Researcher: How does a small helical binder grip a patch of leucine, methionine and phenylalanine while accommodating the charges and backbone groups around it? The target is a bacterial methyltransferase.

Target sequence: MERLKKKYKNELTEFAKQKDTIRRLWNISENTAELLYLLVLMKNPKQILEIGTSNGYSTFWLSLAAEKCNSSVTSIEIDTNRFNLAKENLKKRHNIELINKKAEYAIPNFTDKFDFVFIDAGKINYIDYIKLLQNKLNDNAVIIADNVTSHSHTVEEYLSYVKSSVNYNSMTLPFEAGLEITIYNDTGDNNA

Starting binder: MLSKDSEEELEARVLEFFEEVADEIQELRKSGGSSSNDAADRLAEKAFEKVARMHEELQRESQ

Here is the predicted structure of the unmutated complex.
């Protein structure tokens, strides 16, 4: 971890400066970013989806892990100003596709399925996002939702859904603002 | 409930645990056999379960 942070010190310093000088980026903490990096390495996914790019901070960390897994990151941001900022911040990365659309429009149009999903955008919409993803998830896909303890009332329907569905195995990690870690299993698959 | 200091300790333990697990998984995947990749996948799944219980363990230790 420390060698990685040394290698990308310039990029990480710029993200820290933006966090201090630009309002309403809502970046995750460094601890959450490091955890996401490790979770991606553990999963070894081929296709990563992020809902909520902001200025690209978490997207950058996901792309570093994705590079080690020979995979790529697709990231959706509705706000054009944040999208343009992320595009500039991530210009040296070659494994990222940035999409400036409302997630409800982008998700149904994906032709590929995802192995790893990070949800960190409008908390009230988490339930809509997971429902739109039902035919966009590979078997054994991992879904990470942030802020589920700090915003538990707002994401209550999402939590109830992933904890009660036969296709999902879900657990709440009391880490930072709370992370919900969910594994998707296609119940129609042959279990050889 | 955890205090602020206990939450910071839990977060540090979680990161340290996942870093160790990720290192082990990478070693298993370097071996290249399907058996080693299956072992890596099982280790990842068990690691998620272990971390979900770390909050309870830290609370028990603080009693």
């Amino acid at each position: 971890m420390e060698r990685l942070k040394k290698k990308y010190k310039n990029e990480l310093t710029e993200f820290a400066k933006q966090k201090d000088t630009i309002r309403r980026l809502w970046n995750i903490s460094e601890n959450t970013a490091e955890l996401l990096y490790l979770l991606v390495l553990m999963k070894n996914p081929k296709q990563i989806l992020e809902i909520g790019t902001s200025n690209g901070y978490s997207t950058f960390w996901l792309s570093l892990a994705a590079e080690k897994c020979n995979s790529s990151v697709t990231s959706i941001e509705i706000d054009t100003n944040r999208f343009n900022l992320a595009k500039e911040n991530l210009k040296k990365r070659h494994n990222i596709e940035l999409i400036n659309k409302k997630a409800e429009y982008a998700i149904p149009n994906f032709t590929d399925k995802f192995d790893f999903v990070f949800i960190d955008a409008g908390k009230i919409n988490y339930i809509d996002y997971i429902k739109l993803l039902q035919n966009k998830l590979n078997d054994n896909a991992v879904i990470i939702a942030d802020n589920v303890t700090s915003h538990s009332h707002t994401v209550e329907e999402y939590l109830s859904y992933v904890k009660s569905s036969v296709n999902y195995n879900s657990m709440t990690l009391p880490f930072e603002a709370g992370l919900e870690i969910t594994i998707y299993n296609d119940t129609g698959d042959n279990n050889a | 409930m955890l205090s602020k200091d206990s939450e910071e300790e839990l977060e540090a333990r979680v990161l340290e645990f996942f870093e160790e697990v990720a290192d082990e998984i990478q070693e298993l995947r370097k071996s290249g056999g399907s058996s080693s990749n299956d072992a890596a996948d099982r280790l990842a799944e068990k690691a998620f379960e272990k971390v979900a219980r770390m909050h309870e363990e830290l609370q028990r230790e603080s009693q």

Modeller: The binder's two helices have to cover that greasy surface without cutting polar groups off from water or a partner. Every structure and binding outcome here is computed rather than measured.

Researcher: The binder's Q26, in its first helix, only grazes the target's L41 and K68. Is my colleague right to expect poorer binding from Q26M?

Modeller: No, predicted binding is comparable. Methionine rests against L41, but that contact apparently adds little, so Q26 stays.

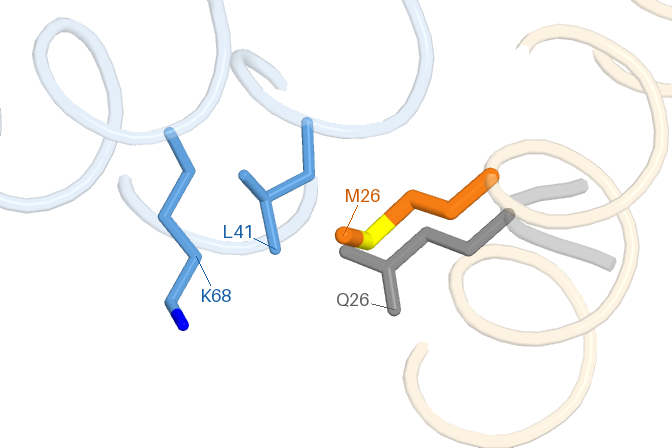
Q26M near the target's L41 and K68, with the old side chain gray, the new one orange and target residues blue. The close-ups each come from a single predicted structure, whose polar contacts are dashed; the description keeps to bonds found in a majority of the models.

Researcher: The binder's E19, also in the first helix, hydrogen-bonds to the backbone of the target's M1 and leans on its L38. Tell me plainly whether E19R helps or harms.

Modeller: Neither, really, in the predictions. Arginine keeps the L38 contact and trades the M1 bond for a salt bridge with the target's E34, probably an even exchange. E19 stays.

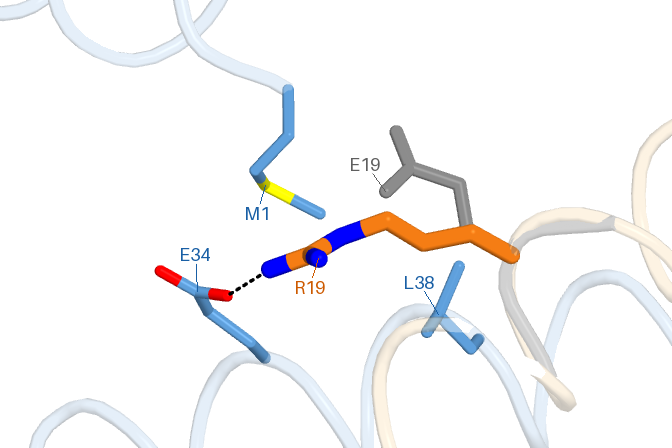
E19R with the target's M1, E34 and L38.

Researcher: Further along that helix, I25 lies against the target's M42. Does I25D strengthen or weaken the complex?

Modeller: It is predicted to weaken it greatly. No reliable binding arrangement emerges, perhaps because a carboxylate is costly to strip of water beside methionine. I25 stays.

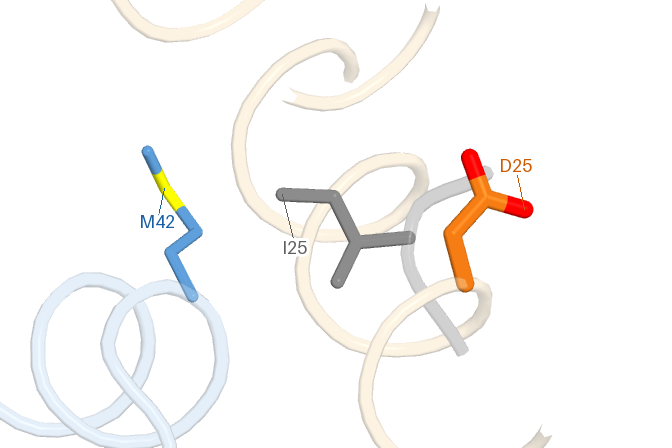
I25D laid onto the earlier design's pose, beside the target's M42.

Researcher: E19Y+R29E replaces E19, with its M1 and L38 contacts, and the first helix's R29, which bonds to the target's M42 backbone and touches N44. My colleague expects poorer binding. Do you agree?

Modeller: Yes, far poorer by prediction, and the mutant is dropped. Its placement is uncertain. Glutamate cannot donate a hydrogen bond as arginine does, which may matter, but either change could be responsible.

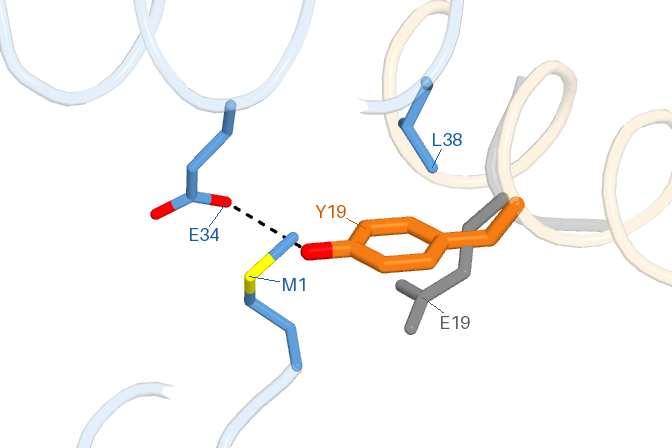
E19Y, from E19Y+R29E, with the target's M1, E34 and L38.

Researcher: Does E19L alone, at that position by the target's M1 and L38, help or harm?

Modeller: It harms predicted binding, so E19 remains. There is no dependable bound structure to inspect. Since glutamate and arginine both serve, I infer that this spot suits a long side chain with a polar tip.

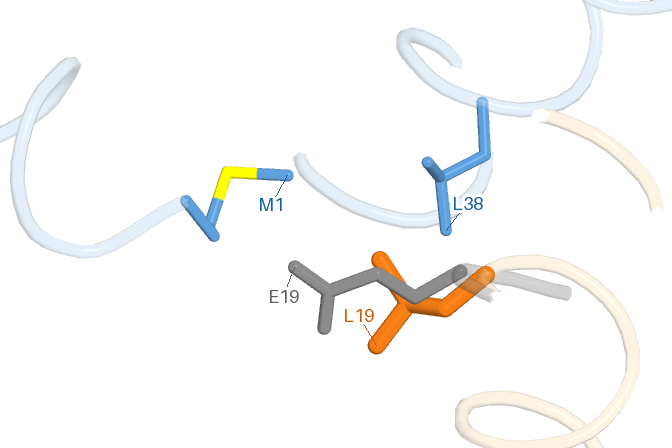
E19L with the target's M1 and L38.

Researcher: The binder's L15, in the first helix, nestles among the target's N31, E34, L35 and F175. Does L15N strengthen or weaken the complex?

Modeller: It weakens the modelled complex severely, leaving no convincing fit. Asparagine is close to leucine in size, but its amide probably makes a poor neighbour for L35 and F175. The starting sequence is still the best design so far.

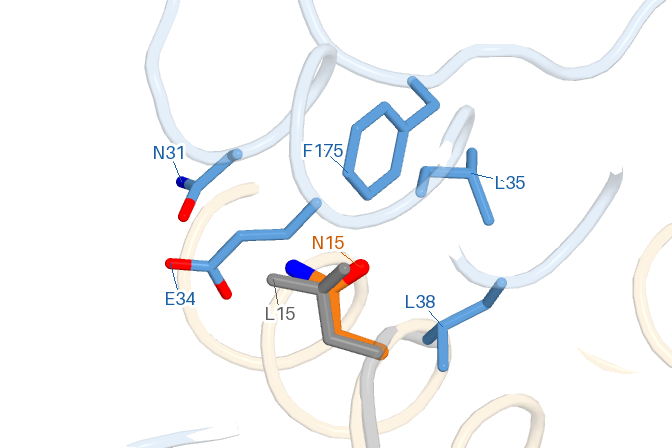
L15N with the target's N31, E34, L35, L38 and F175.

Researcher: R29Y+L58F replaces R29, which engages the target's M42 backbone and N44, and the second helix's L58, which has no consistent target contact. Is my colleague right to expect poorer binding?

Modeller: No, it is predicted to bind more strongly, and becomes the best design so far. Y29 touches N44 without the M42 bond, and F58 makes no lasting contact. The binder's Q26 gains hydrogen bonds to the target's L41 backbone and N44, while its F18 loses the target's L39. Better seating around Q26 may explain the gain, but neither change can claim it alone.

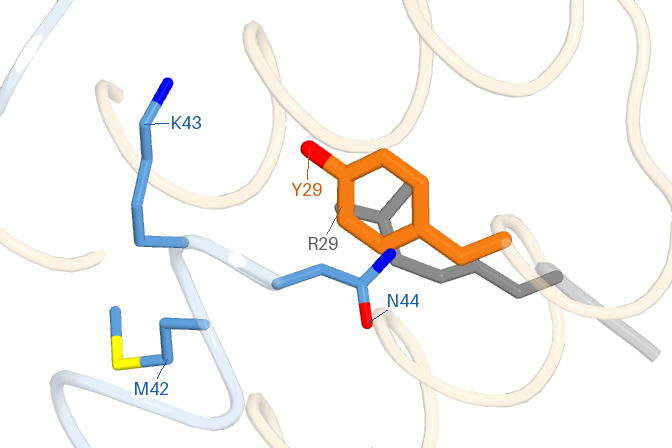
R29Y, from R29Y+L58F, with the target's M42, K43 and N44.

Researcher: On that new background, tell me plainly whether L15F helps or harms, given leucine's contacts with the target's N31, E34, L35 and F175.

Modeller: It harms predicted binding badly, so L15 stays. The ring touches E34, L35 and L38 but loses N31 and F175. The binder's A52 reaches the target's M171, yet its V14 leaves F175 and its E11 no longer nestles against E176. The extra bulk seems to disturb the fit against that target loop.

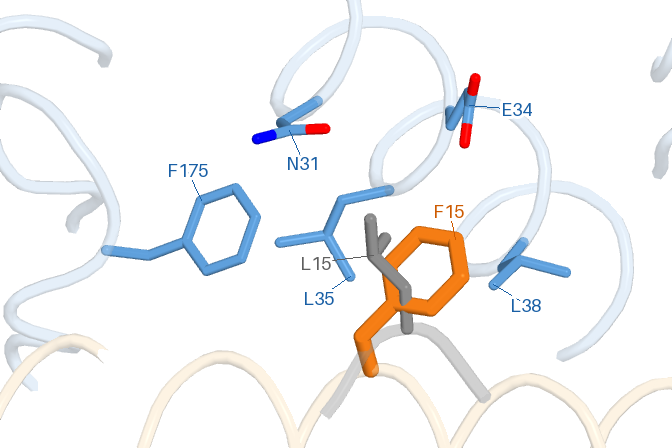
L15F with the target's N31, E34, L35, L38 and F175.

Researcher: Does I25T, replacing the isoleucine against the target's M42, strengthen or weaken the complex?

Modeller: It strengthens the predicted complex and is carried forward. Threonine still touches M42 and adds a hydrogen bond to its backbone. The binder's V21 also meets M42, and Y29 gains contact and a backbone bond with the target's K43. Threonine probably suits because it keeps a branched shape while offering an uncharged donor, whereas aspartate offers neither.

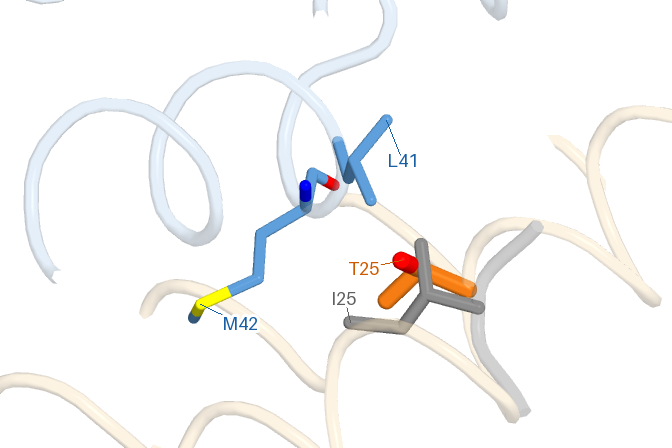
I25T with the target's L41 and M42.

Researcher: In the best design so far, L15 touches the target's E34, L35 and F175, and the second helix's A44 touches M42. My colleague expects L15G+A44S to bind more poorly. Is that so?

Modeller: Yes, much more poorly in the predictions, and neither change is kept. G15 merely brushes the target's L38. S44 bonds to the M42 backbone, but T25 loses its own bond there. The binder also loses V14's contact with F175 and D41's salt bridge to K43. A cavity left by leucine is a plausible cause, though serine's share is unknown.

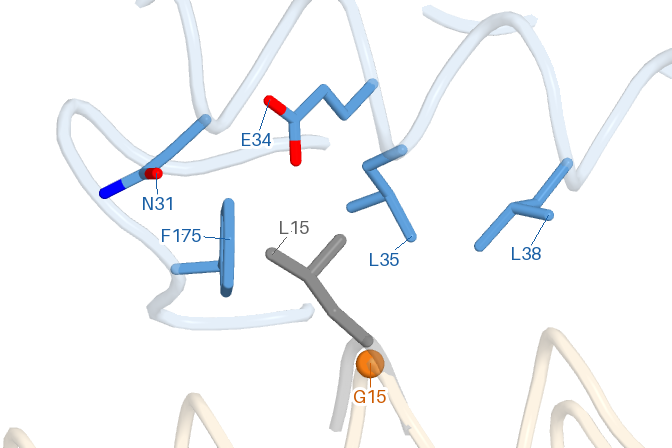
L15G, from L15G+A44S, with the target's N31, E34, L35, L38 and F175.

Researcher: Does L15D help or harm at that same spot by the target's E34, L35 and F175?

Modeller: It does great harm to predicted binding, and L15 stays. The mutant finds no credible position on the target. Aspartate would presumably bury a charge among hydrophobic groups and repel E34.

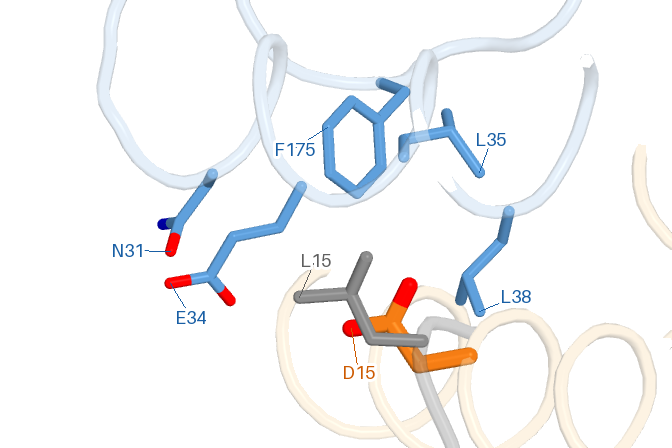
L15D with the target's N31, E34, L35, L38 and F175.

Researcher: L15F+Q26I replaces that leucine and also Q26, which now touches the target's L41 and bonds to its backbone and to N44. Does it strengthen or weaken the complex?

Modeller: The prediction is much weaker, so it is set aside. F15 touches E34, L35, L38 and F175, and I26 keeps only nonpolar contact with L41. The binder's E11, V14 and F18 lose close contact with E176, F175 and L38, respectively. L15F's earlier result makes crowding a likely cause, and I26's part remains unclear.

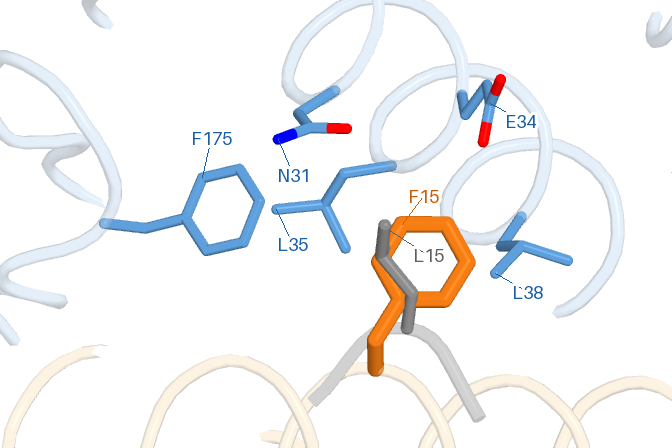
L15F, from L15F+Q26I, with the target's N31, E34, L35, L38 and F175.

Researcher: Y29 touches the target's K43 and N44 and bonds to the M42 and K43 backbone. The second helix's F48 sits among the target's L39, M42, M171, I181 and I183. Is my colleague right to expect poorer binding from Y29L+F48W?

Modeller: Yes, modelled binding is far poorer, and both changes are dropped. L29 retains only N44, while W48 swaps M171 for the target's V142. The binder's A22 gains L38 and L41, but the T25 bond to M42 and the Q26 bond to N44 disappear. Either the larger ring or the loss of tyrosine could be shifting the binder.

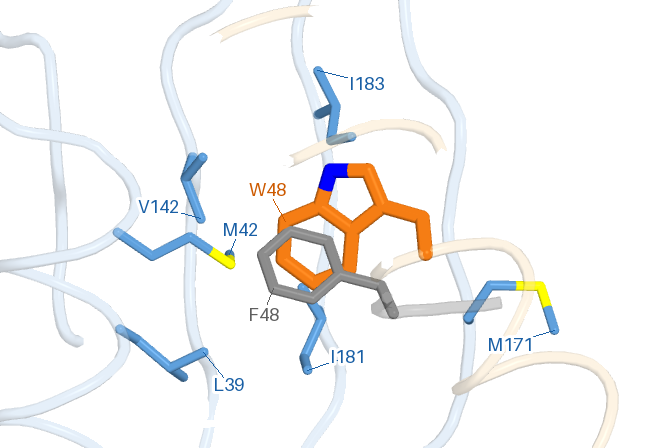
F48W, from Y29L+F48W, with the target's L39, M42, V142, M171, I181 and I183.

Researcher: The first helix's L10 has no persistent target contact, Q26 bonds to the target's L41 and N44, and the second helix's H55 touches P174. Tell me plainly whether L10F+Q26M+H55T helps or harms.

Modeller: It helps predicted binding and becomes the best design so far. F10 reaches the target's L173 and P174, T55 keeps P174, and M26 touches L41 without glutamine's bonds. The binder's V14, A22 and A52 gain L173, M42 and M171, respectively, while the E19 bond to M1 and the Y29 bond to K43 go. Wider hydrophobic coverage may outweigh those losses. Q26M alone was neutral on the starting background, but no single change can be credited here.

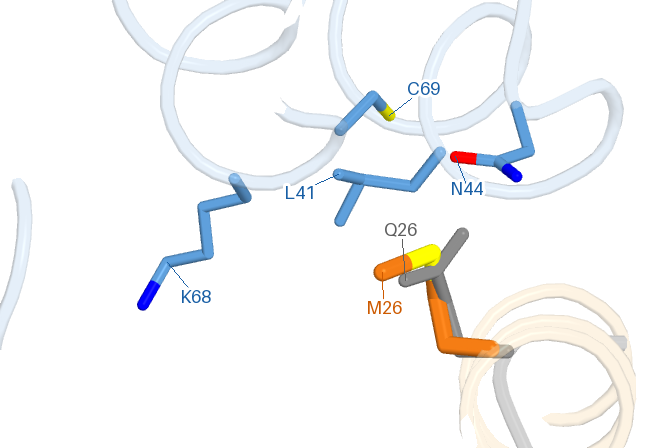
Q26M, from L10F+Q26M+H55T, with the target's L41, N44, K68 and C69.

Researcher: The first helix's F18 lies across the target's L35, L38, L39 and M42. Does F18L strengthen or weaken the complex?

Modeller: It does neither in the predictions, so F18 stays. Leucine keeps only L38 and M42, and the binder's V14 and A22 lose L173 and M42. In return, E11 bonds to the target's N31 and moves clear of the like-charged E176, L15 touches N31, and E19 regains its M1 bond. These shifts may offset the smaller side chain.

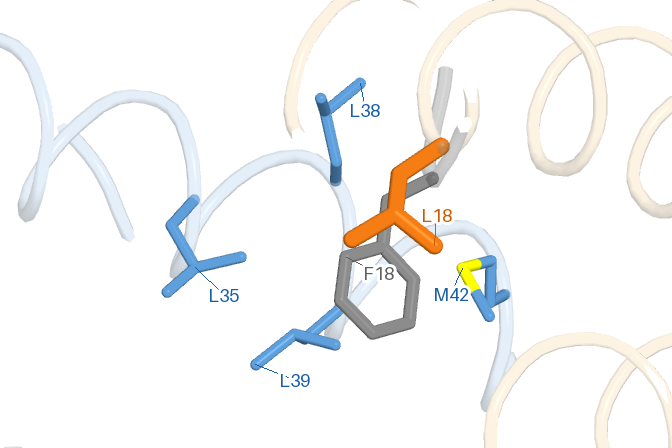
F18L with the target's L35, L38, L39 and M42.

Researcher: Which design is best overall?

Modeller: The one carrying L10F+I25T+Q26M+Y29's introduction, R29Y, together with H55T+L58F. It is predicted to bind far better than the start, with a confidently modelled interface in which F58 also touches the target's P174.

Final binder: MLSKDSEEEFEARVLEFFEEVADETMELYKSGGSSSNDAADRLAEKAFEKVARMTEEFQRESQ

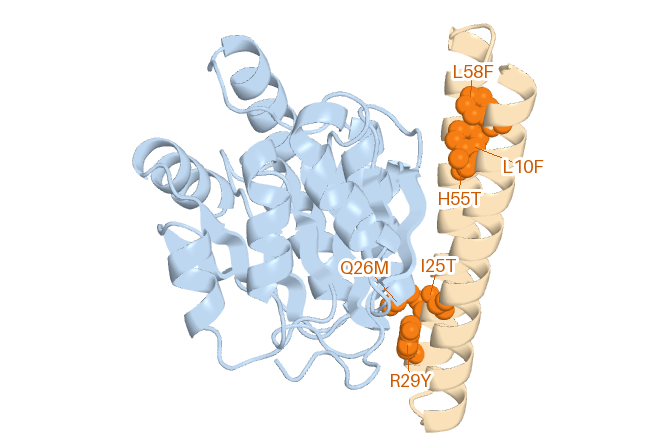
The final complex, with the target pale blue, the binder pale orange and side chains that differ from the start as orange spheres.

Researcher: What does this target want from a binder?

Modeller: The predictions favor a closely fitted hydrophobic face with polar groups at its edges. Binder position 15 wants leucine against the target's L35 and F175. Phenylalanine or leucine serves at 18, and F48 covers the patch around the target's L39, M42 and I181. Position 25 favors threonine, which bonds to the M42 backbone, and 19 suits glutamate or arginine.

The favored combinations also put Y29 by the target's K43 and N44, M26 on L41, and F10, T55 and F58 around P174, though their separate contributions are unresolved. The predictions argue against asparagine, aspartate or phenylalanine at 15, aspartate at 25 and leucine at 19. Glycine at 15 and tryptophan at 48 are suspect too, but appear only alongside other changes.